The starting design was a 65-residue minibinder, modelled with two helices lying against an HPt domain-containing protein from Pelotomaculum. All structures and binding effects described here were computed, not measured.

Target sequence: MVEGVNIDFFDVVIEAFLLEMPSRLESLRSALARGDAAAVRAQAQSMKSGGVFIGIGRFAGLCRELEALALTGDTAGAGGLVSEIEAEYARVEQDLWRRLGR

Starting design: MSSKEEIKEELLRIIRKEGREFFRKALEIANKIDGLTEDDIEALKEFANTVFKVAEKKIDEILEQ

The predicted pose of the binder on its target:
């Protein structure tokens, strides 16, 4: 706290995560729709890093699985993983907004 | 503290210190999940940069009001 100003670093991490993930999920779906395995892998890696940074293990683990699948060049099985990632984000998002007091 | 600029600099210094600690912990977690590749480290750095941008914006908003 400096001069009565208090900033919780973890709240900033939460805000950054919530700011970034919706557009990442949209880009992920777009990449999947066009069969672009390299783009799917890149988005999964970036989302994994966000999940790791904030400490959300299941989200990060699902992103790691998608990253590994996309590395093989095969996106045929990726739709299910993307759906699981979206569902996990929705659950986590609610908890994170609650942490921020919203 | 005296000026708004001095307060901001001190807050950013605190944020950078906490950010380095979080980044180090993130590297440990990433290594357990998948091992650390150069691409993983760069992706973590990119997310950390986003965190610092959000922190600076939040500080600016607080000091404006």
């Amino acid at each position: 706290m400096v001069e009565g100003v208090n900033i919780d670093f973890f709240d900033v991490v939460i805000e950054a995560f919530l700011l970034e993930m919706p557009s990442r999920l949209e880009s992920l779906r777009s990449a999947l729709a066009r069969g672009d395995a390299a783009a799917v892998r890149a988005q999964a890696q970036s989302m994994k890093s966000g999940g790791v940074f904030i400490g959300i293990g299941r989200f990060a683990g699902l992103c790691r699985e998608l990253e590994a699948l996309a590395l093989t060049g095969d996106t045929a099985g990726a739709g299910g993983l993307v759906s699981e990632i979206e569902a996990e984000y929705a659950r986590v998002e609610q908890d994170l907004w609650r942490r921020l007091g919203r | 503290m005296s000026s708004k600029e001095e307060i901001k600099e001190e807050l950013l210094r605190i944020i950078r210190k906490e950010g380095r600690e979080f980044f180090r912990k993130a590297l440990e977690i990433a290594n357990k999940i998948d091992g650390l590749t150069e691409d993983d480290i760069e992706a973590l750095k990119e997310f950390a940069n986003t965190v610092f941008k959000v922190a600076e914006k939040k500080i600016d908003e607080i000091l404006e009001q």

The binder's first helix ran from target V2 and V5 past the aromatic rings of target F9 and F53. On the second helix, binder F47 and V51 packed into a largely hydrophobic patch that included target A16 and F53. Charged pairs flanked this patch: binder D40 with target K48, and binder K58 with target E15. Each step altered the best design so far, called the current lead.

## Step 1: positions 19 and 26

Replacing G with F at position 19 and A with E at position 26 gave a much poorer predicted binder, and the starting design remained the current lead. Both positions lay in the first helix. Binder F19 found no stable contact, while E26 lay against target F53, as alanine had. A carboxylate pressed against a nonpolar ring may have been costly, though the bulk added at 19 could also have mattered.

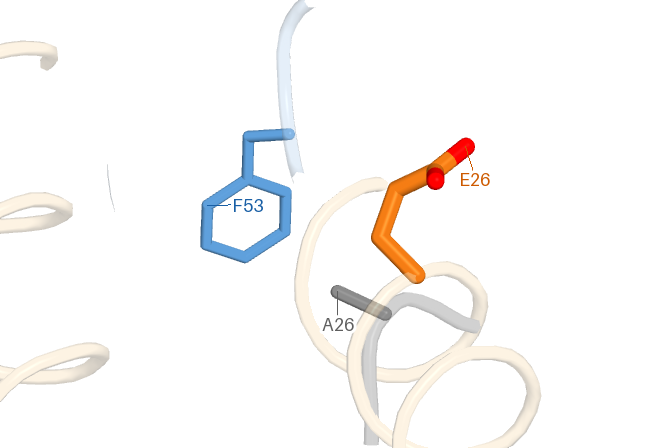
A to E at binder position 26 near target F53, with the old binder overlaid on the new pose, the old side chain gray, the new one orange and the target blue. These views use one predicted model apiece and draw its polar contacts as dashes; only those that persist from model to model count as bonds in the text.

## Step 2: positions 10 and 47

E to T at position 10, with F to Y at position 47, was predicted to weaken binding and was dropped. Binder T10 still touched target V2. Binder Y47 hydrogen-bonded to the backbone of target F17 but lost contact with target A16, and binder T50 lost its hydrogen bond to target E20. Accommodating the hydroxyl may have disturbed the surrounding packing.

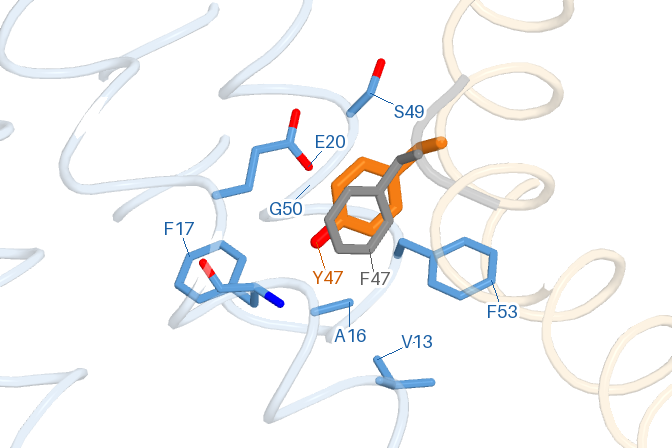
F to Y at binder position 47, among target A16, F17, E20 and F53.

## Step 3: positions 43 and 50

A to N at position 43 and T to L at position 50 produced a better predicted binder, which became the current lead. In the second helix, binder A43 had hardly reached the target, whereas N43 lay against target Q45 and hydrogen-bonded to target S46. Binder L50 gave up threonine's bond to target E20 but packed against that residue and target A16. Target Q45 also switched hydrogen-bond partners, from binder D40 to D39. An amide suited to polar neighbors and a larger nonpolar side chain may both have helped.

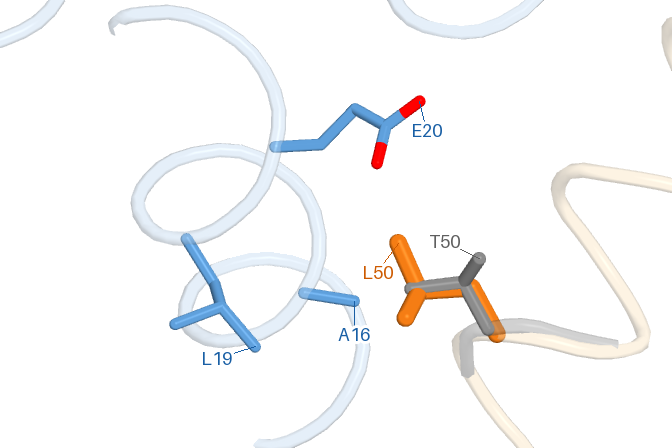
T to L at binder position 50, beside target A16, L19 and E20.

## Step 4: positions 22 and 40

Predicted binding weakened with F to I at position 22 and D to E at position 40, so neither was kept. Binder I22 retained target F9 and F53 but no longer reached target F10 or V13. Binder E40 preserved the salt bridge to target K48 and avoided the like charge of target E67, yet binder D39 lost its bond to target Q45. Either the reduced packing or the polar rearrangement could have been responsible.

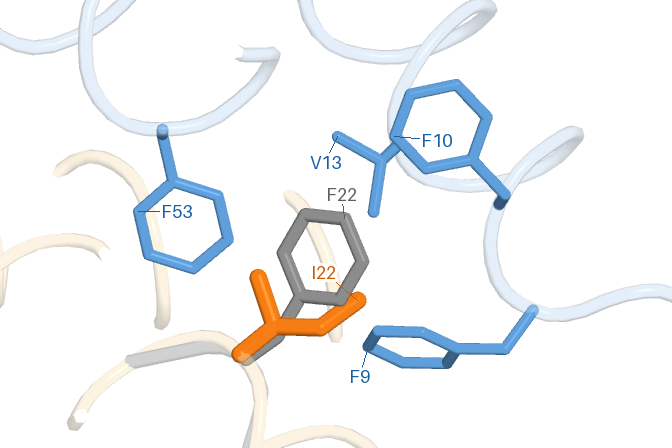
F to I at binder position 22, with target F9, F10, V13 and F53.

## Step 5: positions 18 and 23

E to R at position 18 and F to L at position 23 left predicted binding about the same, and the current lead stood. Binder R18 still rested on target F9, and L23 on target F53, suggesting some tolerance for charge reversal at 18 and for an aliphatic side chain at 23. The bond from binder D39 to target Q45 disappeared again, this time without evident cost.

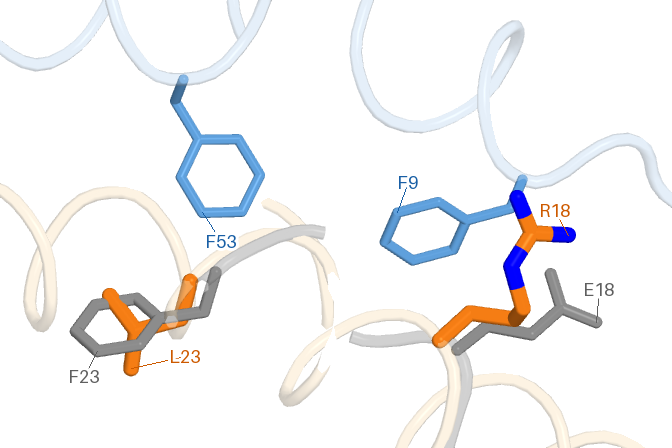
E to R at binder position 18 and F to L at 23, near target F9 and F53.

## Step 6: positions 43 and 59

The design with N to H at position 43 and I to V at position 59 was a poorer predicted binder and was set aside. Binder H43 kept the hydrogen bond to target S46, and V59 still met target I7. Apart from the loss of binder D39's apparently dispensable bond to target Q45, the contacts offered little explanation.

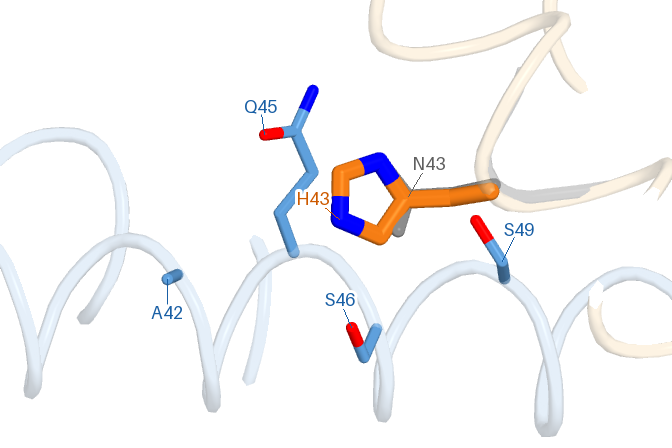
N to H at binder position 43, near target Q45, S46 and S49.

## Step 7: positions 10 and 44

E to Y at position 10 and L to H at position 44 made no clear difference to predicted binding and were not adopted. Binder Y10 stayed on target V2. Binder H44 gained a hydrogen bond to target S49 and kept touching target F53, but lost leucine's contact with target V52. The polar gain may have offset the lost packing.

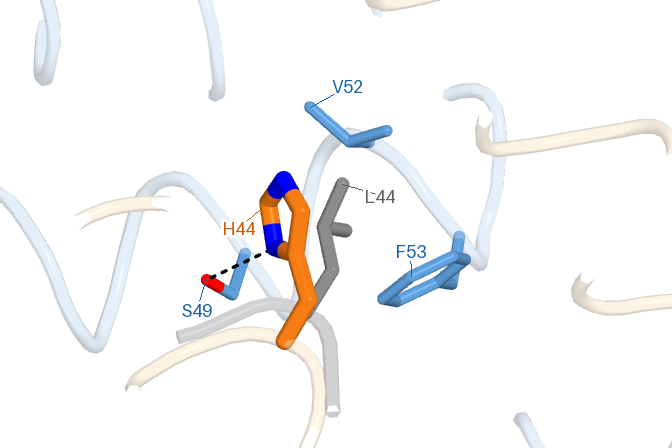
L to H at binder position 44, beside target S49, V52 and F53.

## Step 8: positions 23 and 43

Together, F to V at position 23 and N to G at position 43 were predicted to weaken binding sharply, and both were discarded. Binder V23 still touched target F53, but G43 had no side chain to engage target Q45 or S46. Binder A26 also came away from target F53. Glycine and valine both favor helices poorly, so less stable helices may have compounded these losses.

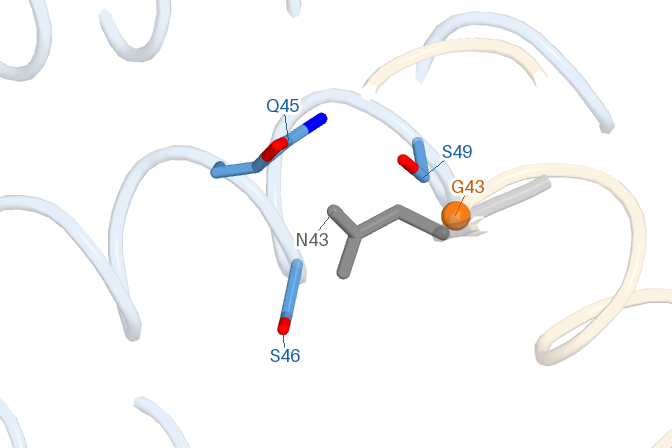
N to G at binder position 43, with target Q45, S46 and S49.

## Step 9: positions 18 and 22

After E to I at position 18 and F to Y at position 22, predicted binding was essentially unchanged, so the current lead stayed. Binder I18 packed against target F9, and Y22 reproduced phenylalanine's contacts with target F9, F10, V13 and F53. This site seemed to have room for a hydroxyl.

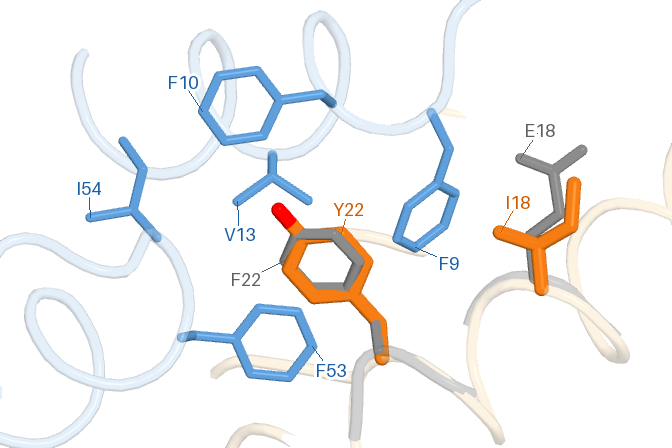
F to Y at binder position 22 and E to I at 18, with target F9, F10, V13 and F53.

## Step 10: positions 23 and 26

F to Y at position 23 and A to G at position 26 made a poorer predicted binder, which was not pursued. Binder Y23 remained on target F53, but G26 lost that contact and only grazed target V52. Removing alanine's methyl group plausibly left a gap beside the ring, although the new hydroxyl could have shared the blame.

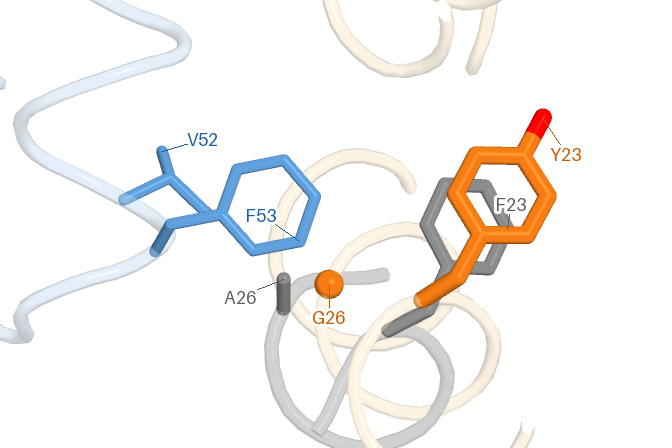
A to G at binder position 26 and F to Y at 23, near target V52 and F53.

## Step 11: positions 26 and 51

With A to Y at position 26 and V to F at position 51, the design was a far poorer predicted binder and was rejected. Binder A26 and V51 had both touched target F53, with V51 also meeting target F9, V13 and A16. The altered complex could not be modelled reliably, so its contacts were unknown. One or both new rings may have been too large to fit.

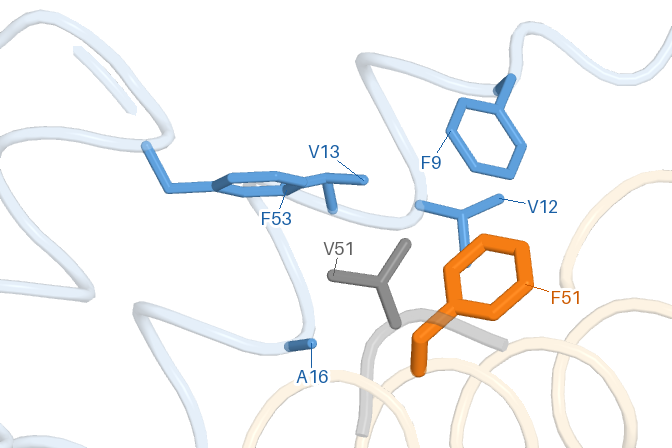
V to F at binder position 51, with target F9, V13, A16 and F53.

## Step 12: positions 25 and 26

K to R at position 25 and A to S at position 26 were predicted to strengthen binding, and both entered the current lead. Binder R25, like the lysine before it, made no lasting target contact. Binder S26 stayed against target F53, consistent with a small side chain fitting there. Far away, binder S2 gained a hydrogen bond to target E3, but nothing at the replaced positions clearly explained the improvement.

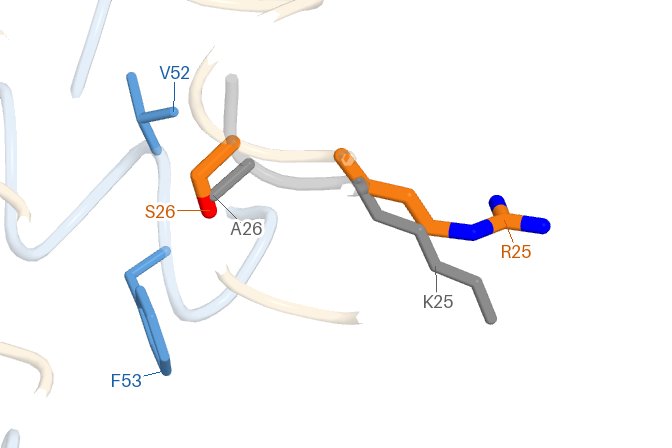
A to S at binder position 26 and K to R at 25, with target V52 and F53.

## Step 13: positions 7 and 40

A poorer predicted binder resulted from I to R at position 7 and D to S at position 40, leaving the current lead in place. Binder R7 touched target V2 where isoleucine had touched target E3, and binder S2 lost its bond to that glutamate. Uncharged binder S40 could not maintain the salt bridge to target K48. Either loss could have loosened an end of the interface.

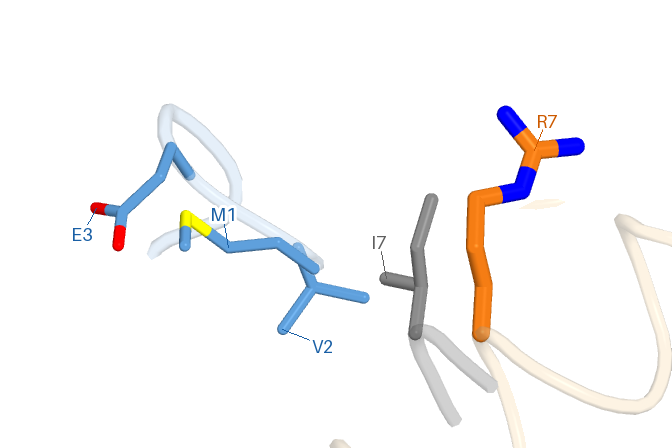
I to R at binder position 7, near target M1, V2 and E3.

## Step 14: positions 18 and 26

E to L at position 18 and S to G at position 26 greatly weakened predicted binding and were not retained. Binder L18 lost steady contact with target F9, G26 scarcely reached target F53, and binder I29 left target V52. The first helix appeared less well seated. As in step 10, glycine at 26 accompanied a decline, though again with a second replacement.

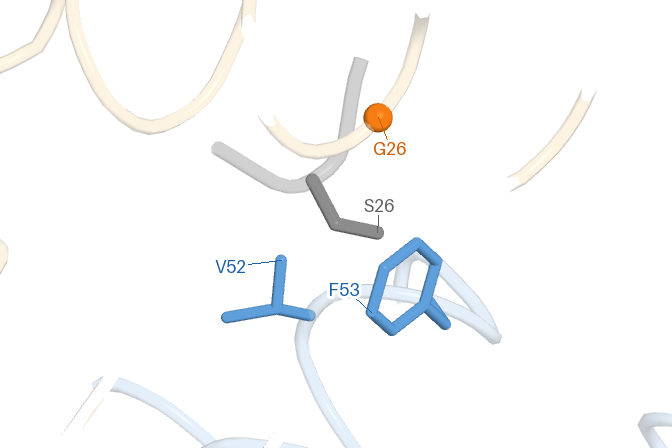
S to G at binder position 26, beside target V52 and F53.

## Step 15: positions 39 and 44

D to L at position 39, paired with L to T at position 44, was predicted to weaken binding, so the current lead held. Binder L39 abandoned target Q45 for target S49, V52 and F53, while T44 kept F53 but lost S49. Binder I33 and D34 left target R64, which formed a salt bridge with binder E38 instead. This part of the binder seemed to have shifted, with the new contacts failing to make up for the old.

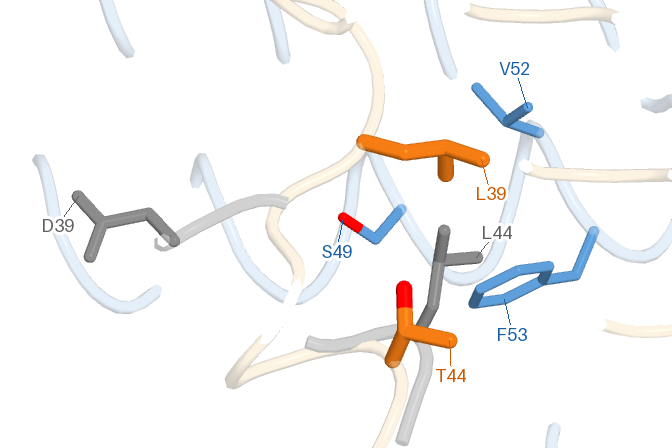
D to L at binder position 39 and L to T at 44, near target S49, V52 and F53, with the old binder overlaid on the new pose.

## Step 16: positions 18 and 22

E to K at position 18 and F to N at position 22 yielded a better predicted binder and were carried forward. Binder K18 stayed against target F9. Binder N22 gave up target F10 and V13 but still touched target F9 and F53, and it hydrogen-bonded to the backbone of F53. Isoleucine had shed the same contacts in step 4 without such a bond, so the amide may have more than compensated. Lysine might also have suited the acidic start of the target chain, although arginine had brought no evident gain in step 5.

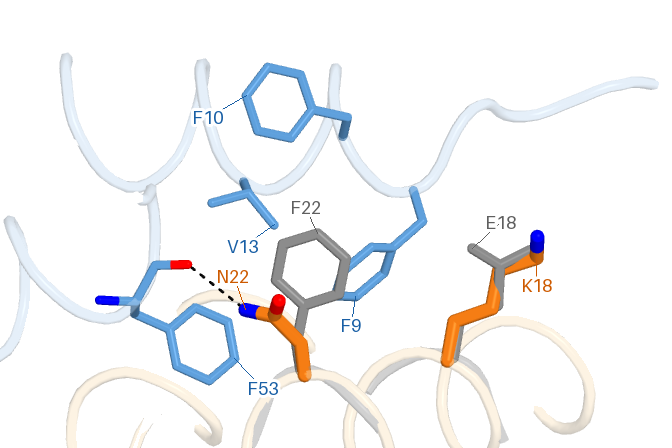
F to N at binder position 22 and E to K at 18, with target F9, F10, V13 and F53.

## The resulting design

The best design combined the replacements from steps 3, 12 and 16. It was a far better predicted binder than the start, with a confidently modelled interface.

Final design: MSSKEEIKEELLRIIRKKGRENFRRSLEIANKIDGLTEDDIENLKEFANLVFKVAEKKIDEILEQ

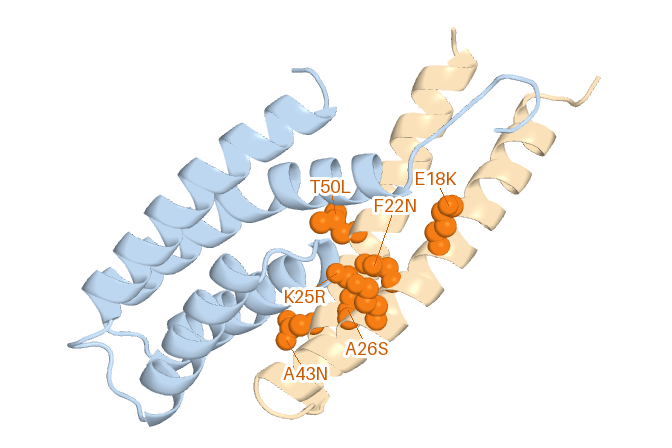
The whole final complex, with the target pale blue, the binder pale orange and the side chains that differ from the start as orange spheres.

## What the predictions favored

Target F53 was the hub, surrounded by binder N22, S26, L44, F47, A48 and V51. The predictions favored a mostly nonpolar second-helix face, with phenylalanine at 47, leucine at 50 and compact valine at 51 covering target V13, A16 and F17. On the first helix, they favored alanine or serine at 26, and at 22 an amide able to reach the target backbone, though aromatic rings also served. Binder position 18 accepted varied side chains that stayed against target F9, while binder I7 and L11 covered target V2 and V5.

At the polar edge, the favored design placed binder D39 and N43 beside target Q45 and kept binder D40 paired with target K48. N43 still touched target S46, although their hydrogen bond was absent from the final model.

The predictions argued against glycine at binder positions 26 or 43, large side chains at 26 or 51, tyrosine at 47, and replacing the aspartates at 39 and 40. Because every replacement came with a partner, these preferences remained inferences about individual positions.